# Substitutions in a nanobody designed against YdaF

A phenylalanine on a helix, with acidic side chains close by, is the most distinctive residue of the site considered here on the ribosomal N-acetyltransferase YdaF. All structures and effects on binding are computed rather than measured, and they may be mistaken.

Target sequence: MKKVSQHIYVRTLTENDAESLLTLELENRSYFQEFTPLVKDDFFTLPRQIERIQRSRQRIAQDESYMHGIFLNETGALIGTISLSSVERGPIEGAWLGYVLDQRQGGNGYMTEAIRLIIDFAFFELNLHRIEAGVKPSNKGSIRVLEKTGFENEGLNRKKVKINGVWEDHYLFAIIHPDES

Starting nanobody (VHH) sequence: EVQVVESGGGLVQPGGSLRLSCAASGFSDPFSDYLVAWYRQAPGNQHERVAIISYYSSTKYRDSVKGRFTISRDNAKNTGYLQMNSLKSEDTAVYYCATYKYGKKPDDPNSIYWGQGTQVTVSS

Predicted structure:
């Protein structure tokens, strides 16, 4: 799957992207850790990123999760990842949105474009009904991006995710399929 | 002032074709940020959506028109289109263009812009 916007495109990662993915993770290790659960040290190795990509393709085939790279149109550089995870079918038809962006690429509207592409994929290709995202209240940039793309804040989940040894509150944001006929 | 204006309706025989246009103007955001949908209403019936196109050109169709109708858009002209082929008498209705952004509920009157409608009549 590949979707193109004005400044970025999103596509499924292949093993040829493993070095770029490792570089993204290494260069942003401290920055991403502020807002995500701890990962093991061996996560920052090429074999582990290859395995992550291979597992991602298996989960796509099983309709369990959809992970994509975010790339600049101009250079083809990998600048982030965006995913739909925990896909549930039947009476729910939902998934969780997760994303990270290279710290140096912030403030350019790229994540807004990427989320719009993934929402379109979720609603029109996957036929999902509802997409949810959790965000730390201190993550003002992520809150702004969710609001810009049409997510609504549905409340506060108290002490939901452990980050750096501390159970953190998270806002629950959600967006609903435009077709409710 | 936001305006959405339909055109291209008319009288046609069964099996004929029509092309509807939906011209949009006055949006504060680019037209490319908006979904475009076509609805229709026959007398005594509720509105029903016949087709929708995302700003990345993903489409969905009502089963009764699938394969006969094609929705499209030209963002440079701020215009959506509905090509209606193999028309049947049951396609007779007023057709409305609707535009709205991702994340807005289509049943929220503050989040959707409607045209005034164009009549399509299919009769022998």
């Amino acid at each position: 799957m590949k979707k193109v916007s004005q400044h970025i495109y999103v596509r499924t990662l292949t093993e040829n992207d493993a070095e770029s993915l490792l570089t993204l993770e290494l260069e942003n290790r401290s920055y991403f850790q502020e807002f995500t659960p701890l990962v093991k040290d061996d996560f920052f190795t090429l074999p582990r990123q290859i395995e992550r990509i291979q597992r991602s393709r298996q989960r796509i085939a099983q309709d369990e999760s959809y992970m994509h790279g975010i790339f600049l149109n101009e250079t083809g550089a990998l600048i982030g990842t965006i995913s739909l995870s925990s896909v549930e079918r039947g009476p729910i038809e939902g998934a969780w949105l997760g994303y990270v962006l290279d710290q140096r690429q912030g403030g350019n509207g790229y994540m807004t474009e990427a989320i719009r592409l993934i929402i379109d994929f979720a609603f029109f290709e996957l036929n999902l009904h509802r997409i949810e995202a959790g965000v730390k209240p201190s993550n003002k940039g992520s809150i702004r991006v969710l609001e810009k793309t049409g997510f609504e804040n549905e409340g506060l989940n108290r002490k939901k995710v452990k980050i750096n040894g501390v159970w953190e509150d998270h806002y629950l944001f959600a967006i609903i399929h435009p077709d409710e006929s | 002032e936001v305006q959405v204006v339909e055109s291209g309706g008319g009288l046609v025989q069964p099996g004929g074709s029509l092309r509807l246009s939906c011209a949009a103007s006055g949006f504060s955001d680019p037209f490319s940020d908006y979904l475009v949908a076509w609805y229709r209403q026959a007398p005594g019936n509720q509105h029903e959506r016949v087709a929708i196109i995302s700003y990345y050109s993903s489409t969905k169709y009502r089963d009764s028109v699938k394969g006969r109708f094609t929705i499209s858009r030209d963002n440079a002209k701020n215009t959506g289109y509905l090509q209606m082929n193999s028309l049947k008498s049951e396609d007779t209705a007023v057709y409305y263009c609707a535009t709205y952004k991702y994340g807005k509920k289509p049943d929220d009157p503050n989040s959707i812009y409607w045209g005034q409608g164009t009549q399509v009549t299919v009769s022998s």

Residues are numbered sequentially along each chain, not by an antibody scheme. Each candidate is made from the incumbent, the best design so far, and compared with it. The first incumbent is the starting nanobody, which cannot be placed reliably on the target.

(1) S54T/Y102D adds a methyl group to a serine in CDR2 and replaces an aromatic ring in CDR3 with a short acid. Neither original residue has assignable contacts. The candidate ranks lower than the incumbent. Its binding mode is also uncertain, and the effects of the two substitutions cannot be separated.

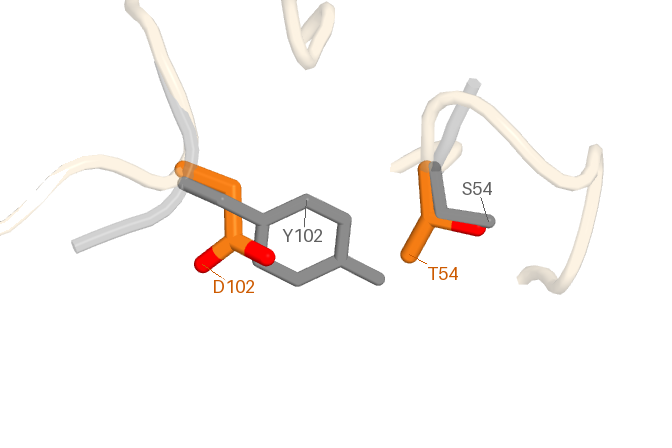
S54T/Y102D is shown with the old binder laid onto the new pose, old side chains gray and new ones orange; target residues, blue in close-ups, are too distant to draw. Only one of the repeated predictions is pictured each time, with dashes for its possible hydrogen bonds; some don't hold up in repeat predictions, and the text doesn't count them.

(2) S58E puts a longer, negatively charged side chain in place of a CDR2 serine whose partners are unknown. The result is expected to be a weaker binder. No dependable pose emerges to show whether charge or size is responsible.

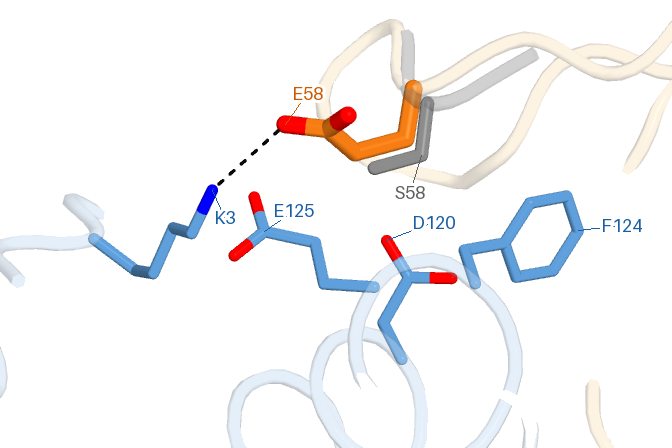
S58E is shown with target K3, D120, F124 and E125.

(3) S54T/S58A alters two CDR2 serines, both without defined contacts, branching one and removing the hydroxyl of the other. The pair is predicted to be harmful. The nanobody's position remains unresolved, and either substitution could account for the decline.

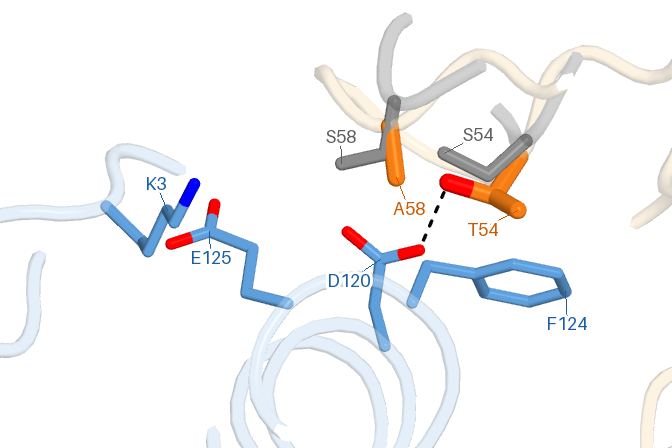
S54T/S58A appears beside target K3, D120, F124 and E125.

(4) Y55H exchanges a CDR2 tyrosine, which has no established partner, for a smaller and more polar ring. This candidate ranks lower. Lost hydrophobic surface is a possible cause, although there is no trustworthy structure to support that inference.

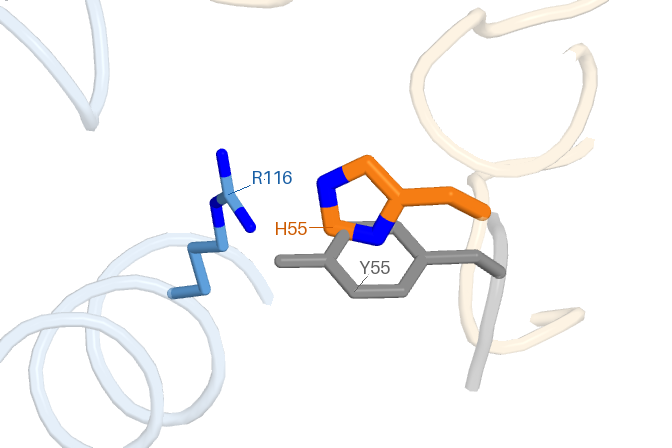
Y55H is shown with target R116.

(5) S58A/Y100E trims the CDR2 serine to alanine and turns a CDR3 tyrosine into an acid. What the old residues touch is unknown. A weaker binder is expected. The complex is still poorly defined, so contacts offer no explanation, and neither substitution can be blamed individually.

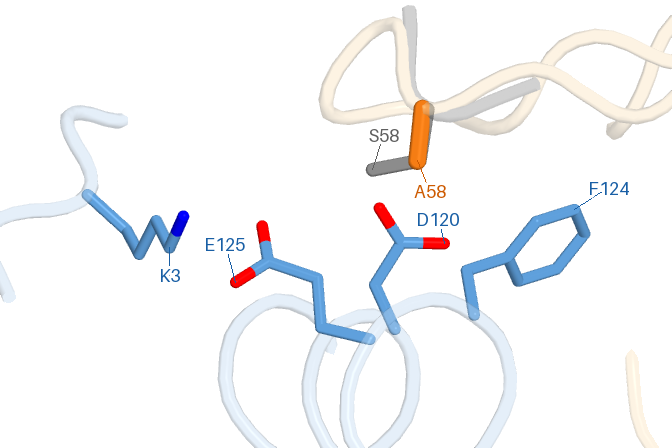
The S58A substitution is drawn with target K3, D120, F124 and E125.

(6) T59V swaps a hydroxyl for a methyl group on a CDR2 threonine with no assigned contacts. The ranking is essentially unchanged, and the incumbent stays. Valine's similar shape may explain the tolerance, but the pose remains uncertain.

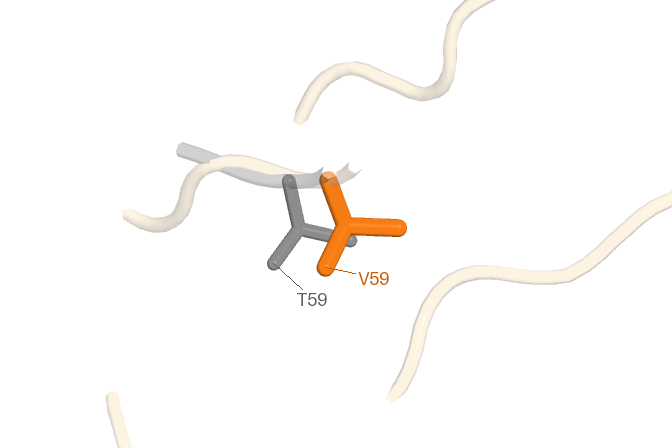
T59V is shown with no target residue near enough to draw.

(7) P106T replaces a CDR3 proline, whose contacts are undetermined, with a polar residue that allows more backbone freedom. The substitution is predicted to be harmless but brings no clear gain, and it is not kept. It does not settle where the nanobody sits.

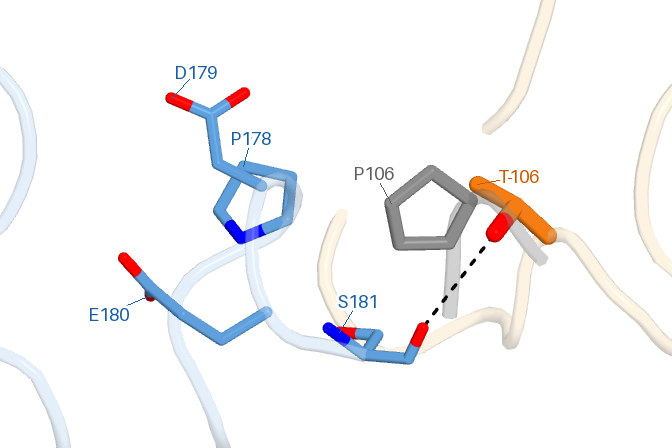
P106T appears with target P178, D179, E180 and S181.

(8) K60W turns a flexible, positively charged CDR2 side chain without known partners into a bulky aromatic one. The candidate ranks below the incumbent. With no reliable placement, the cost could reflect either added bulk or the loss of a polar tip.

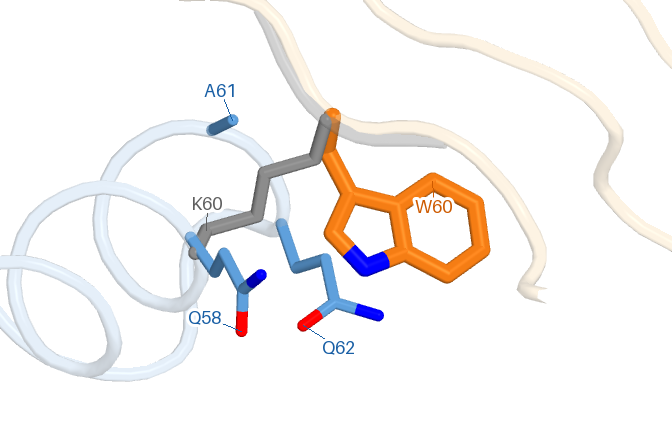
K60W is shown with target Q58, A61 and Q62, the old binder laid onto the new pose.

(9) Y102E replaces a CDR3 tyrosine of undetermined contacts with glutamate. The change is predicted to be harmful. No contacts can be assigned, but the result agrees with candidate 1, which carries aspartate here, and suggests that an acid is a poor stand-in for this ring.

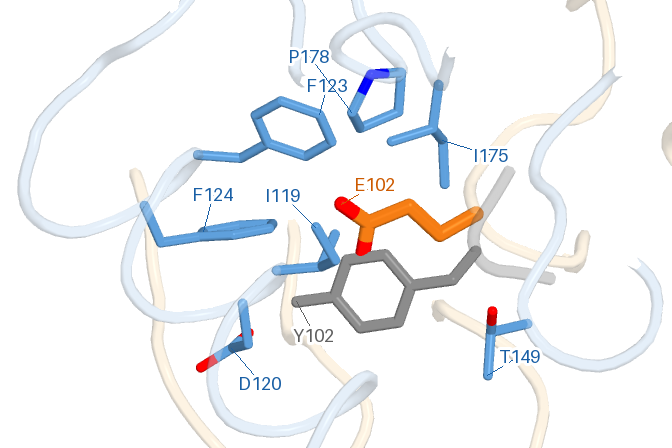
Y102E is drawn among target I119, D120, F123, F124, T149, I175 and P178.

(10) S58L/Y100F makes two positions more hydrophobic, placing leucine in CDR2 and removing a tyrosine hydroxyl in CDR3. Neither old residue has a defined partner. The candidate ranks higher and becomes the incumbent. A credible pose now appears, in which binder L58 rests against D120, F124 and E125 of the target helix and binder F100 meets P178 in a target loop. Nonpolar packing at these patches plausibly steadies the complex, although this comparison cannot divide the credit.

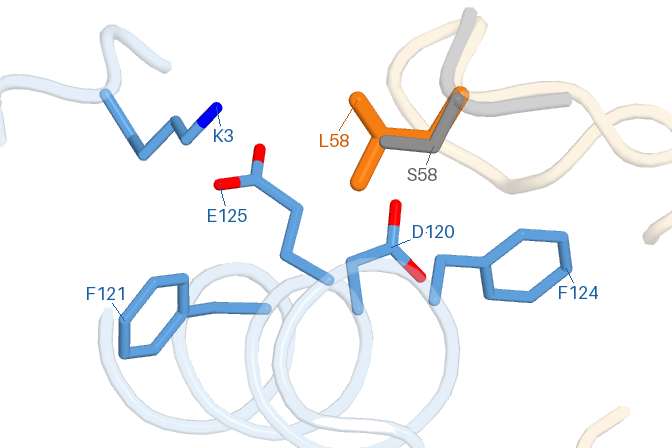
The S58L substitution is shown with target K3, D120, F121, F124 and E125.

(11) Y55K puts lysine in place of the CDR2 tyrosine, which in the incumbent lies against target R116. The candidate is expected to be a far weaker binder. It no longer has a reliable pose. An aromatic ring can lie along an arginine, whereas lysine brings a like charge toward it. Since histidine also ranks lower here, the position probably favors tyrosine's broad, uncharged ring.

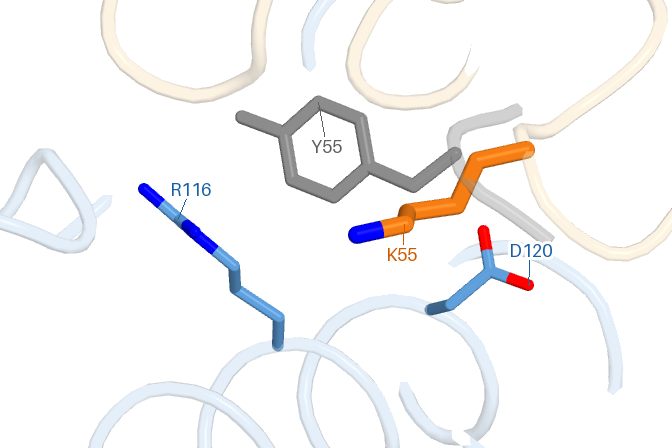
Y55K appears beside target R116 and D120.

(12) K104Y introduces an aromatic ring at a CDR3 lysine that makes no consistent contact with the target. The substitution is predicted to be helpful and is carried forward with S58L/Y100F. The new tyrosine lies against target P178, which binder F100 also touches. Aromatic faces pair well with proline rings, so the gain likely comes from giving this position a packing partner.

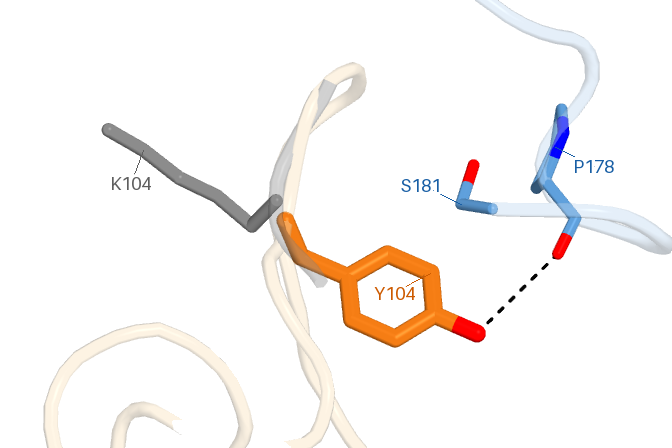
K104Y is shown with target P178 and S181.

(13) L35Y/Y104Q enlarges a CDR1 leucine that touches target F124 and replaces the CDR3 tyrosine on target P178 with a polar amide. This candidate ranks far lower. Its placement becomes uncertain, leaving no new contacts to assess. Tyrosine may crowd the phenylalanine, and glutamine may cover the proline poorly, but the two effects are not isolated.

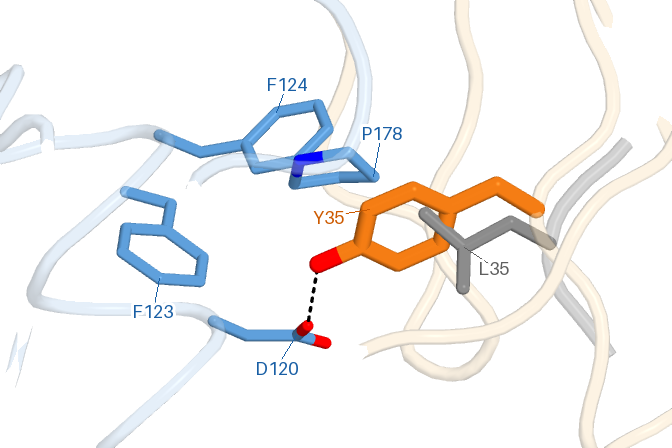
The L35Y substitution is drawn with target D120, F123, F124 and P178.

(14) L58T puts a shorter, polar side chain at the CDR2 leucine that spans target D120, F124 and E125. A much weaker binder is expected. Threonine still touches F124 and gains a hydrogen bond to D120, but it no longer reaches E125. Binder D33 also loses its packing against target R116, and the backbone of binder Y56 loses its hydrogen bond to target D120. Leucine's nonpolar bulk therefore seems to help seat the neighboring loops, a role that the added hydrogen bond does not replace.

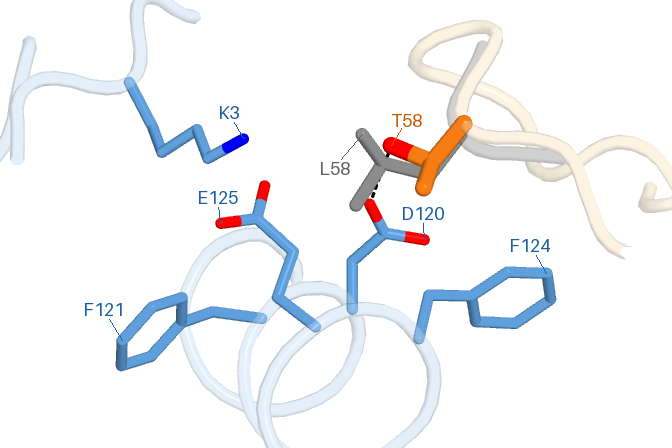
L58T appears with target K3, D120, F121, F124 and E125.

(15) T59I places a larger hydrophobic residue at the CDR2 threonine that only grazes target F124. It ranks lower than the incumbent. Isoleucine makes no persistent target contact, and binder Y56 loses its packing against target D120. Because the smaller valine is neutral in the starting design, extra bulk may be disturbing the loop, though the two backgrounds differ.

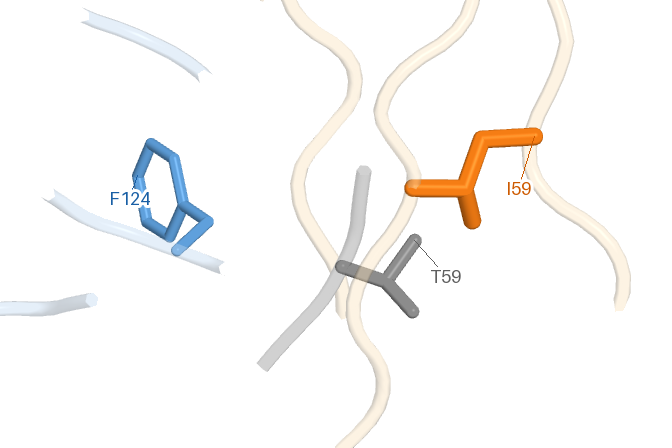
T59I is shown with target F124.

(16) L35G removes the side chain of the CDR1 leucine that sits against target F124. The substitution is predicted to be very harmful. The nanobody can no longer be placed with confidence. Glycine probably leaves a gap beside the phenylalanine and may loosen the backbone. Unlike candidate 13, this single change ties a large decline directly to position 35.

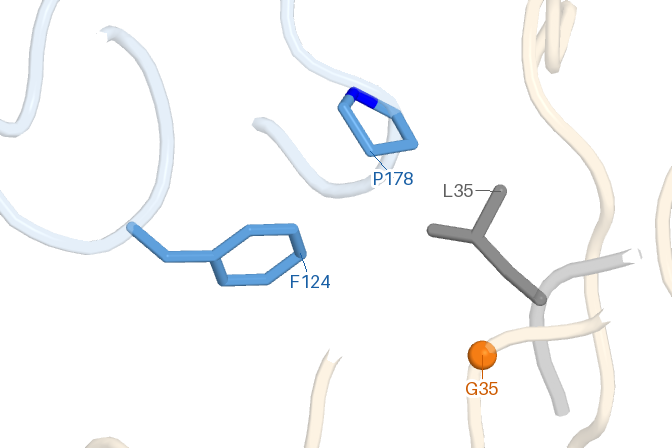
L35G is drawn beside target F124 and P178.

(17) Y56F removes the hydroxyl from a CDR2 tyrosine that packs against target S5, R116, L117 and D120. That tyrosine also forms a hydrogen bond to S5 and, through its backbone, to D120. The candidate is expected to be a stronger binder and becomes the incumbent. Phenylalanine gives up the bond to S5 while keeping the same packing partners and the backbone bond. The contacts alone do not explain the gain, but stripping water from the hydroxyl may cost more than its hydrogen bond returns.

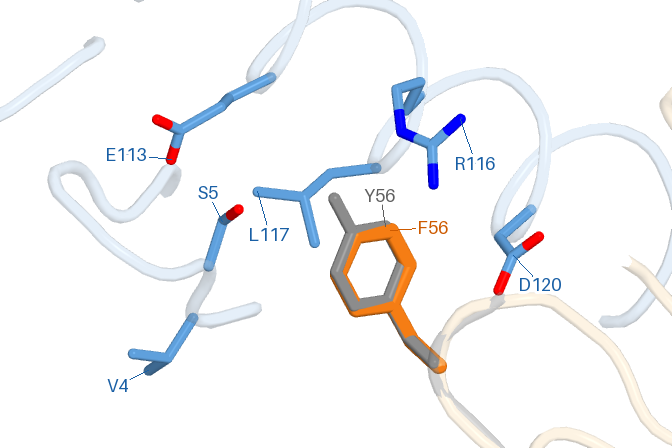
Y56F appears among target V4, S5, E113, R116, L117 and D120.

(18) K60Q substitutes a neutral amide for the CDR2 lysine, which lies along target F124 and forms hydrogen bonds to target N127 and the backbone of F123. The candidate ranks about level with the incumbent, which is retained. Glutamine preserves these interactions and adds a hydrogen bond to target H177. Together with the lower rank of tryptophan, this suggests that a flexible hydrogen-bond donor matters more here than positive charge.

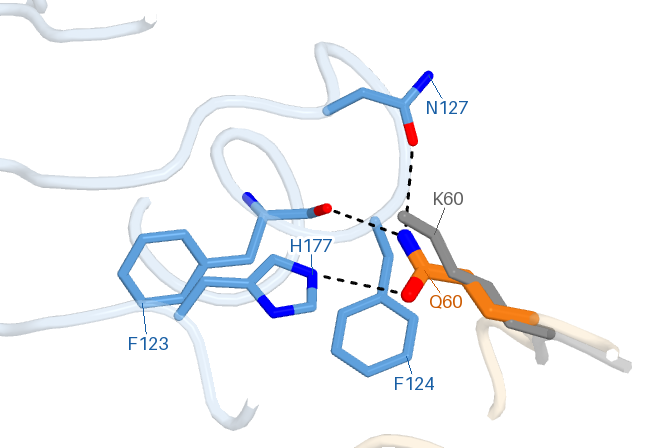
K60Q is shown with target F123, F124, N127 and H177.

The best design overall is candidate 17, which carries Y56F/S58L/Y100F/K104Y. It ranks far higher than the starting nanobody, and its interface is predicted with moderate confidence.

Final sequence: EVQVVESGGGLVQPGGSLRLSCAASGFSDPFSDYLVAWYRQAPGNQHERVAIISYFSLTKYRDSVKGRFTISRDNAKNTGYLQMNSLKSEDTAVYYCATFKYGYKPDDPNSIYWGQGTQVTVSS

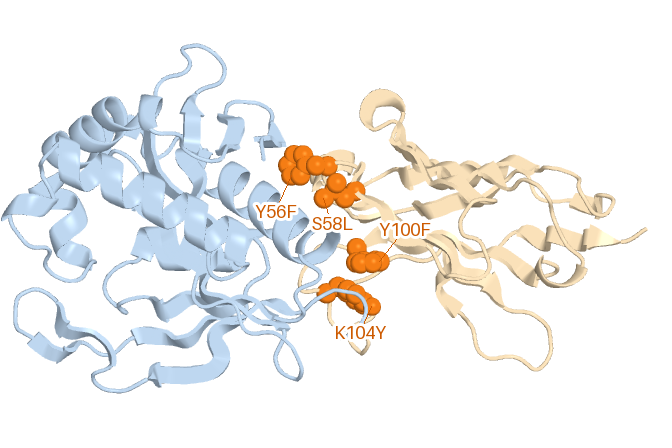
The whole final complex is shown with the target pale blue, the binder pale orange and the side chains that differ from the start as orange spheres.

The predictions favor a binder that surrounds target F124 with nonpolar surface. Binder L35, I52, S54, L58, K60 and Y102 all touch this residue, and leucine is the preferred side chain among those tried at 35 and 58. Nearby, target D120 takes hydrogen bonds from binder S54, Y102 and the backbone of F56. Aromatic rings are favored along the same helix: tyrosine at 55 against target R116, phenylalanine at 56 beside R116 and L117, and tyrosine at 102 reaching from I119 and F123 to the loop residue P178. That proline is also covered by binder F100 and Y104, although only the gain at 104 is isolated. Position 60 accepts a long polar donor, either lysine or glutamine.

Modelled salt bridges join binder D33, R49 and K105 to target R116, D179 and E152, respectively, but no candidate tests them. The predictions argue against shortening the leucines at 35 and 58, placing acids at 58 or 102, using histidine or lysine at 55, and adding bulk with isoleucine at 59 or tryptophan at 60. Across these candidates, they reward well-fitted hydrophobic and aromatic packing more consistently than an extra hydrogen bond.